Changing an antibody interface against ClpS

The target is ClpS, an adapter protein of the ATP-dependent Clp protease, from an Acidobacteriota bacterium.

Target sequence: MVVLLNDDYTTMDFVIRVLETVFQKSPVEAYRVMMHVHVNGRGIAGVYPFEIAETKVDTVATMARDEGFPLKATIEES

Starting antibody Fv: VH: EVQLQQSGAELVKPGASVKLSCTASGFTLKRFIIHWVKQRPEQGLEWIGRINPIFGRTKYDPKFQGKATITADTSSNSAYLQLSSLTSEDTAVYYCSRSDKFYPFDYWGQGTLVTVSA VL: DIQMTQSPSSLSASLGGKVTITCKASQDIYFLLAWYQHKPGKGPRLLIHYAFSLQPGIPSRFSGSGSGRDYSFSISNLEPEDIATYYCLQTWTGPTFGGGTKLEIK

A model of the two together, with the target as the first chain:
Amino acid sequence: MVVLLNDDYTTMDFVIRVLETVFQKSPVEAYRVMMHVHVNGRGIAGVYPFEIAETKVDTVATMARDEGFPLKATIEES
Amino acid sequence: EVQLQQSGAELVKPGASVKLSCTASGFTLKRFIIHWVKQRPEQGLEWIGRINPIFGRTKYDPKFQGKATITADTSSNSAYLQLSSLTSEDTAVYYCSRSDKFYPFDYWGQGTLVTVSA
Amino acid sequence: DIQMTQSPSSLSASLGGKVTITCKASQDIYFLLAWYQHKPGKGPRLLIHYAFSLQPGIPSRFSGSGSGRDYSFSISNLEPEDIATYYCLQTWTGPTFGGGTKLEIK
């Protein structure tokens, strides 16, 4: 399970971009997950085999660093 | 109460540089992304670039690489746009704007007219 | 670089009427589209973000819709204060503004 963590600095537009490009969410689902992360402090971005989950977490970190955002993703057992 | 107050109009000669300021009141600049936008006479809006003041990270539209330099000073709650090697193509109104977490470009300054005249 | 084609470039309408403005992106922008009102001597005003979500305090006679590359903005029950230039903005990459639509009330 890959989980996104809320922060006060990462924009909604960037979170939606991550959810659509890295986690292949539809626009409606990306908005819903983004709002869930905002309201609850964290939200599930998707469920994957461990090696795929690691790659997606790394991709989120690279994208966030390149745009200057502190967005983080973690892996949790489902 | 949220305001972005921009510096006054500039009349400058070709080849010179100019530095425009944008001062925030009613909010803390470092919590927001600050953008700069150009509007030439009778033309639309062009995004120049942005700064994330916490990290000092900038991003520019390729058209403005080398032309524009965006900086911020969190102690004065201000952002700045420097334009170099001015030509008549740089005659425009320049706006600063912020992005909220949810609302892109939600508050704008009043604009600063820069006139480049020989 | 995403090109935004905004139509029409100018538009005349009667008080109380309805107008629709469109923006077409050169690629999918996934609802990351905002609409702004710009009056001379002022900075633009955010009306709608995420294609259809009204900014707090904006009247419900303003609306937005669309998906993929094709987005629309409408004003119903036109009032004299609606005389302005309107712009779309995509925020997927860039960002990029549309060319603008000048609205006149006849």

H: and L: mark the antibody's heavy and light chains, and target residues have no prefix. Numbering runs sequentially along each chain. Every structure and binding outcome here is predicted, not measured.

At the start, CDR-H1 and CDR-H2 cover the target loops around Y9 and F69, with H:R50 and H:K59 forming salt bridges to E67. From CDR-H3, H:K101 hydrogen-bonds around N6, D7, M12 and H38, while H:F102 rests among M12, M34, M35 and H38. The light chain lies across the helical surface from M12 to Y31. Each step alters the best design so far and is compared with it.

1. What does H:F102L + L:Y30R do, with a leucine in CDR-H3 and an arginine in CDR-L1? Result: computed binding stays about level, and neither change is kept. Leucine retains M12 and H38 but loses the ring's contact with M34 and M35. Arginine adds a salt bridge to E20, which tyrosine only lay against, and also reaches P27. The effects may offset each other, or both may be small.

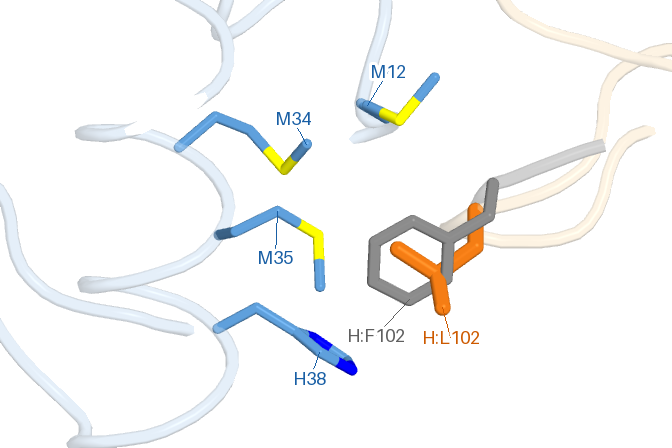
H:F102L beside M12, M34, M35 and H38, with the old side chain gray, the new one orange and target residues blue. In every panel, a dashed line is a polar contact in that particular model; a bond that most other predictions lack is treated as absent in the text.

2. How does L:F31M fare, trading a CDR-L1 ring for a flexible chain? Result: the modelled interaction is about as strong as before, and phenylalanine stays. Both side chains rest against P27, so this nonpolar contact does not seem to require an aromatic ring.

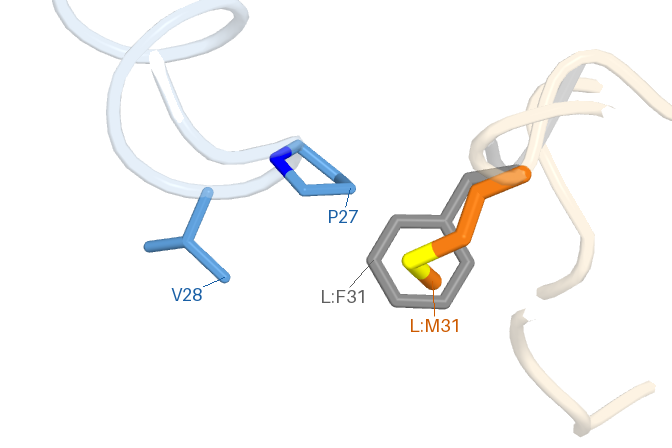
L:F31M with target P27 and V28.

3. Can glutamine stand in for lysine in CDR-H3, as H:K101Q? Result: a predicted loss, so lysine stays. It hydrogen-bonds to N6, H38 and the D7 backbone, and its own backbone pairs with that of M12. The variant cannot be placed reliably, leaving its contacts unknown. Shorter, uncharged glutamine plausibly serves this cluster of acceptors less well.

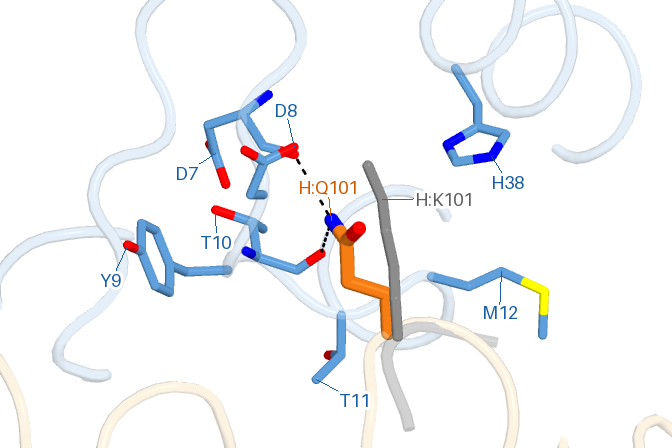
H:K101Q with target residues D7 through M12, and H38.

4. What happens when L:L32G removes a CDR-L1 side chain? Result: computed binding goes down, and the change is dropped. Leucine lies against D13 and I16, whereas the glycine variant has no dependable pose. Glycine probably leaves a gap over the helix and may also loosen the loop.

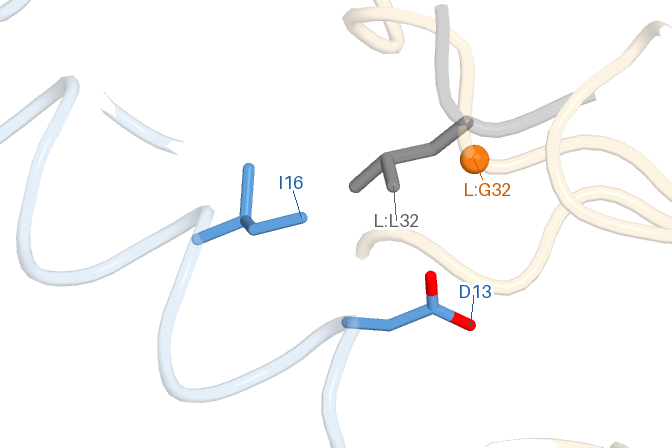
L:L32G with target D13 and I16.

5. Does the choice of positive residue in CDR-H1 matter, as in H:K30R? Result: the model finds little difference, and lysine remains. Either residue only grazes Y9, so arginine's extra hydrogen-bonding capacity apparently goes unused.

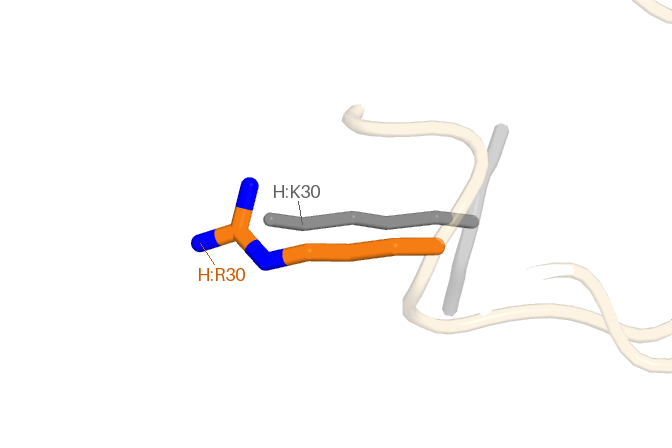
H:K30R, with no target residue near enough to draw.

6. What about a larger ring in CDR-L1, L:F31W? Result: the modelled interaction gets stronger, and this becomes the best design so far. Tryptophan keeps P27 and extends to V28, while H:K101 settles against H38. Methionine, like phenylalanine, reached only P27, which suggests that covering more of this nonpolar patch is what helps.

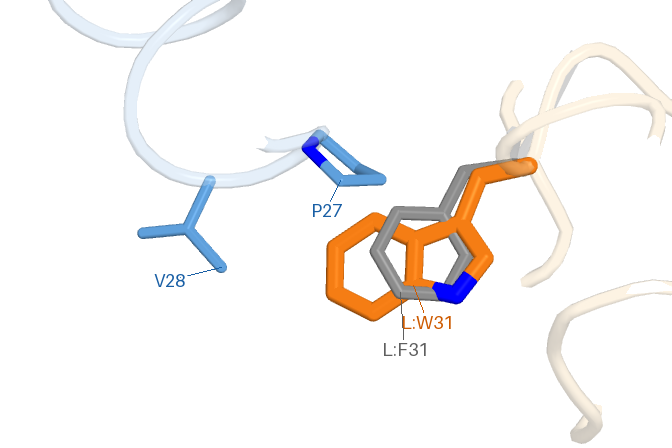
L:F31W with target P27 and V28.

7. What does L:T91S do by removing a methyl group in CDR-L3? Result: predicted binding holds roughly steady, and threonine is retained. Both residues hydrogen-bond to D13, so their shared hydroxyl looks like the useful part.

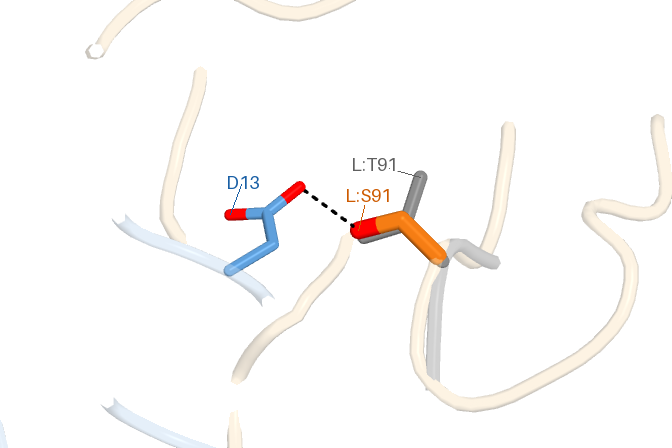
L:T91S with target D13.

8. How does H:F102D + L:Y50G fare, replacing rings in CDR-H3 and CDR-L2? Result: a large predicted loss, and the pair is discarded. H:F102 had filled the methionine-rich patch, and L:Y50 had touched M12, I16 and Y31 while hydrogen-bonding to the P27 backbone. No trustworthy pose emerges for the variant. A charge among methionines is probably costly, but this step cannot separate the two changes.

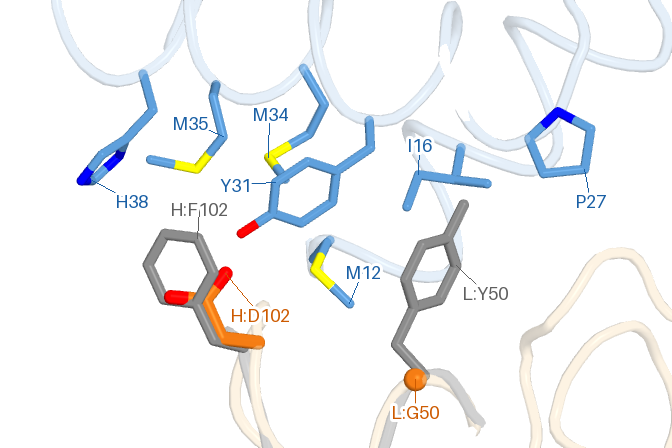
H:F102D + L:Y50G laid onto the earlier design's pose, with target M12, I16, P27, Y31, M34, M35 and H38.

9. What does an added hydroxyl do in H:F102Y? Result: the variant scores below the best design so far in the model, so phenylalanine stays. Tyrosine keeps M12 and hydrogen-bonds to H38, but loses M34 and M35, and H:K101 loses its hold on H38. Leucine also gave up those methionines in step 1, so the cost may lie in fitting a polar group here.

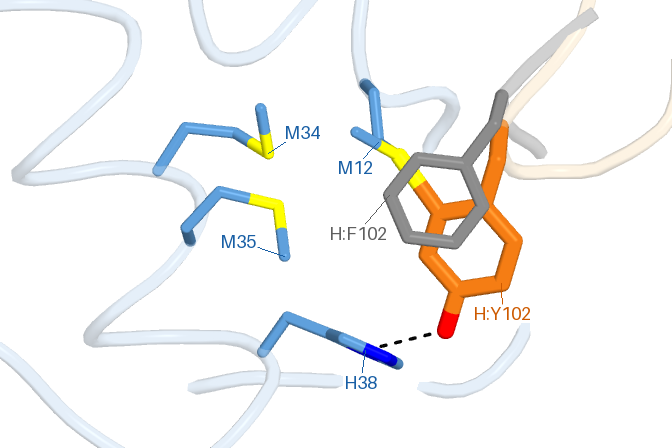
H:F102Y with target M12, M34, M35 and H38.

10. What follows from H:D100S + L:L32G, in CDR-H3 and CDR-L1? Result: the design is far less likely to bind, by the model, and is set aside. H:D100 only brushed T11, while L:L32 covered D13 and I16, and the variant's placement is uncertain. Glycine was already unfavorable alone. Serine may add to the cost, but it is never tried separately.

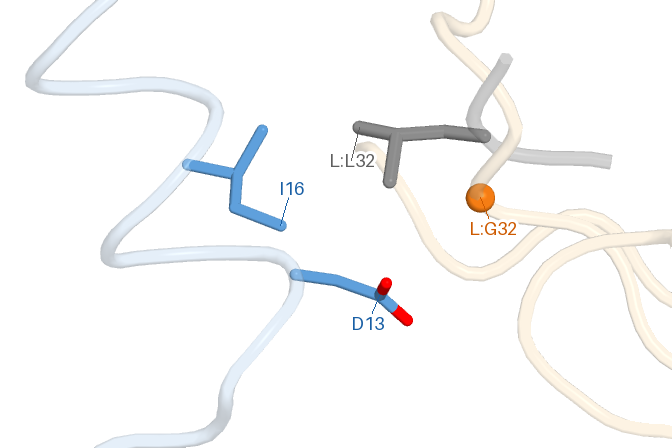
The L:L32G change with target D13 and I16.

11. How does H:F102L behave on its own? Result: computed binding is essentially unchanged, and phenylalanine remains. Leucine now touches M34 and H38, giving up M12 and M35. Set beside tyrosine, this suggests that nonpolar character matters more here than a ring.

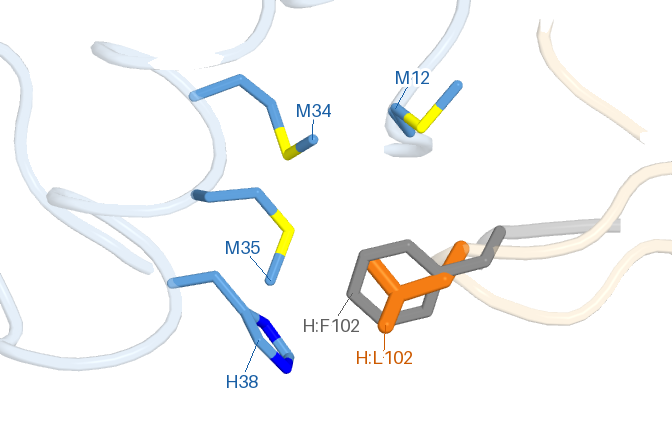
H:F102L with target M12, M34, M35 and H38.

12. What comes of H:N52L + L:T93Y, in CDR-H2 and CDR-L3? Result: a predicted gain, and both changes carry forward. Asparagine's hydrogen bond to the G68 backbone gives way to leucine resting on F69. H:R57 switches its backbone bond from R65 to G68, and H:K59 lies closer against E67. Tyrosine, like threonine, only skims R17. The new nonpolar contact is a plausible cause, though neither change is isolated.

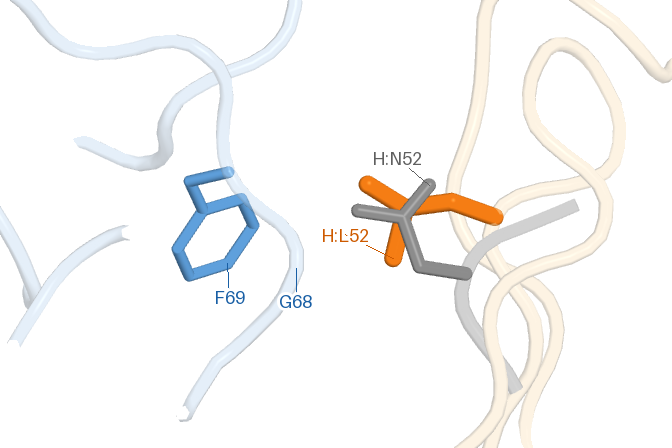
The H:N52L change with target G68 and F69.

13. What if H:F55H + H:F102S puts polar residues in CDR-H2 and CDR-H3? Result: computed binding goes down sharply, and both are rejected. H:F55 now lies against Y9 and P70, contacts that histidine exchanges for G68 and a hydrogen bond to its backbone. Serine retains only M12 from the patch H:F102 filled. Lost nonpolar coverage is a likely explanation, with each change's share unknown.

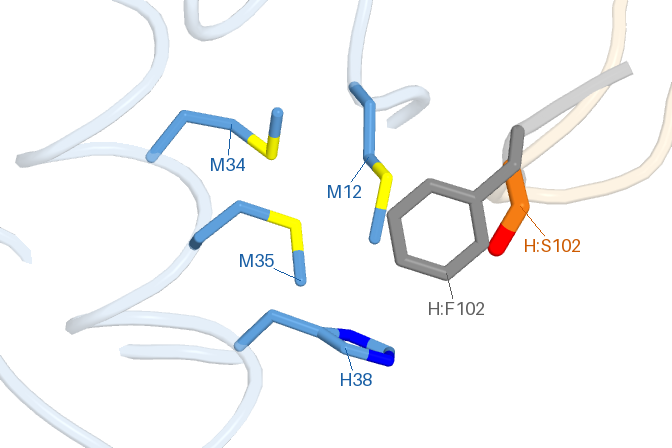
The H:F102S change with target M12, M34, M35 and H38.

14. Where does H:P104R + L:Y50G lead, in CDR-H3 and CDR-L2? Result: the model rates it about even, and it is not adopted. Proline's marginal touch on D13 and tyrosine's contacts around M12 and Y31 disappear, and neither replacement engages the target steadily. The pose shifts: H:K101 meets D8 and T10, while H:I33 leaves F69 and H:R50 leaves E67. The new arrangement may compensate, so L:Y50 need not be indispensable.

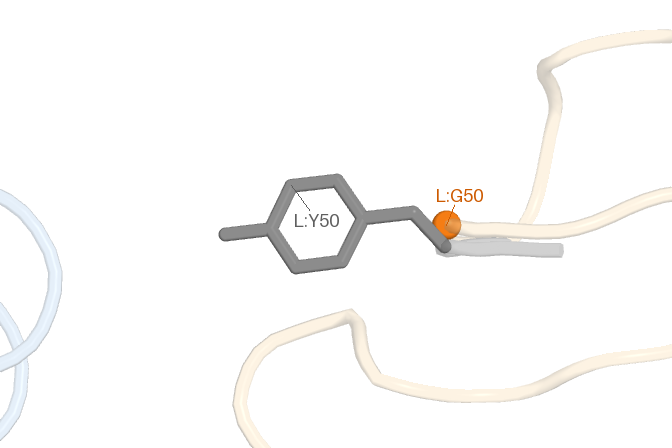
The L:Y50G change, with the old binder laid onto the new pose and no target residue near enough to draw.

15. What does a small polar residue do in CDR-L1, as L:Y30S? Result: the modelled interaction gets much stronger, making this the best design so far. Tyrosine lay against E20 and P27, whereas serine hydrogen-bonds to E20. Meanwhile H:K101 loses its bond to H38, and L:Y50 loses I16 and the P27 backbone. A compact donor may suit E20 better than a ring or the long arginine of step 1, but the contacts do not explain so large a gain.

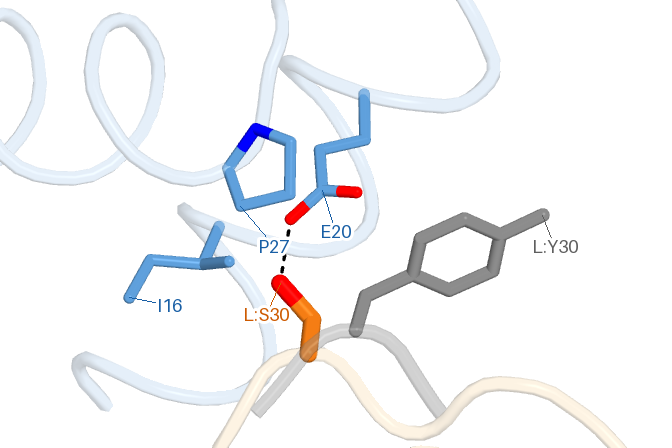
L:Y30S with target I16, E20 and P27.

16. Does side-chain branching matter in CDR-H1, as in H:I33L? Result: no clear predicted gain or loss, and isoleucine stays. Both residues touch F69. Nearby, H:L52 moves from F69 to Y9 and H:R57 bonds to the F69 backbone, so this region seems to accommodate either shape.

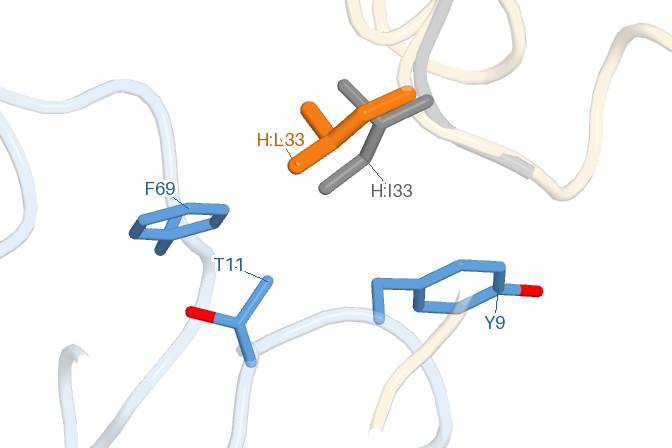
H:I33L with target Y9, T11 and F69.

17. What does H:R50G + L:Y50W do in CDR-H2 and CDR-L2? Result: the modelled interaction gets weaker, and the pair is left behind. Glycine gives up arginine's salt bridge and backbone hydrogen bond to E67, along with its contact with F69. Tryptophan touches M12 and Y31 just as tyrosine did. That points toward the missing arginine, although the changes are only tried together.

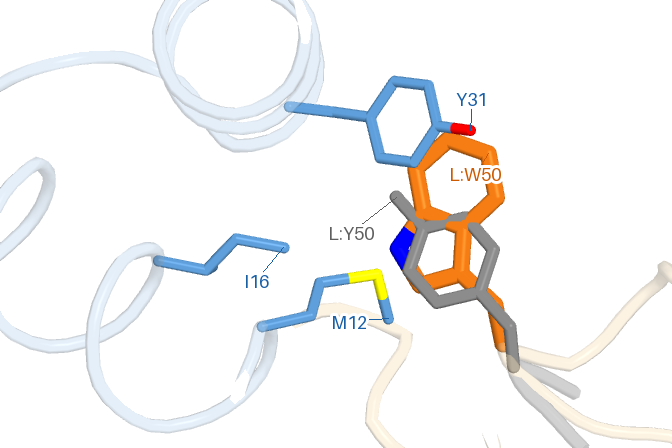
The L:Y50W change with target M12, I16 and Y31.

The best design overall comes from step 15 and carries H:N52L + L:Y30S + L:F31W + L:T93Y. It scores far above the start in the model, with a confidently predicted interface.

Final sequence: VH: EVQLQQSGAELVKPGASVKLSCTASGFTLKRFIIHWVKQRPEQGLEWIGRILPIFGRTKYDPKFQGKATITADTSSNSAYLQLSSLTSEDTAVYYCSRSDKFYPFDYWGQGTLVTVSA VL: DIQMTQSPSSLSASLGGKVTITCKASQDISWLLAWYQHKPGKGPRLLIHYAFSLQPGIPSRFSGSGSGRDYSFSISNLEPEDIATYYCLQTWYGPTFGGGTKLEIK

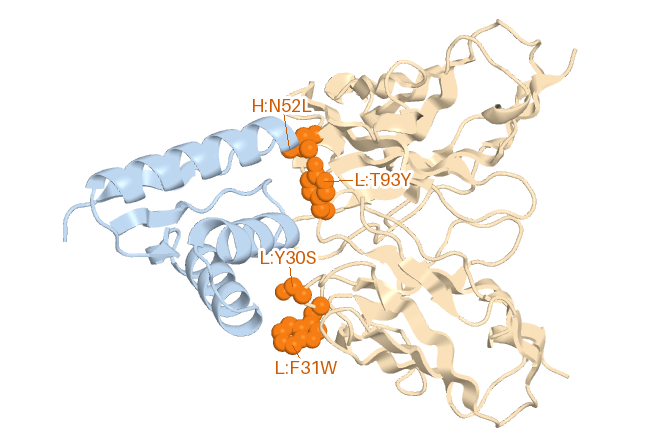
The final complex, target pale blue and binder pale orange, with side chains that differ from the start as orange spheres.

What does this target want? The predictions favor nonpolar coverage with well-placed polar partners. On the heavy chain, that means phenylalanine or leucine at H:102 for the methionine-rich patch, and lysine at H:101 for N6 and D7. Hydrophobic residues at H:33, H:52, H:54 and H:55 cover Y9, F69 and P70, while H:R50 and H:K59 pair with E67 and H:R57 bonds to the G68 backbone.

On the light chain, they favor serine at L:30 for E20, tryptophan at L:31 for P27 and V28, leucine at L:32 for D13 and I16, and a small hydroxyl-bearing residue at L:91 for D13. L:Y50 covers M12 and Y31, and L:W92 and L:Y93 meet R17, though none of these has its contribution isolated.

The model disfavors glutamine at H:101, glycine at L:32 and tyrosine at H:102. On the weaker evidence of paired changes, it also argues against aspartate or serine at H:102, histidine at H:55 and removing the arginine at H:50.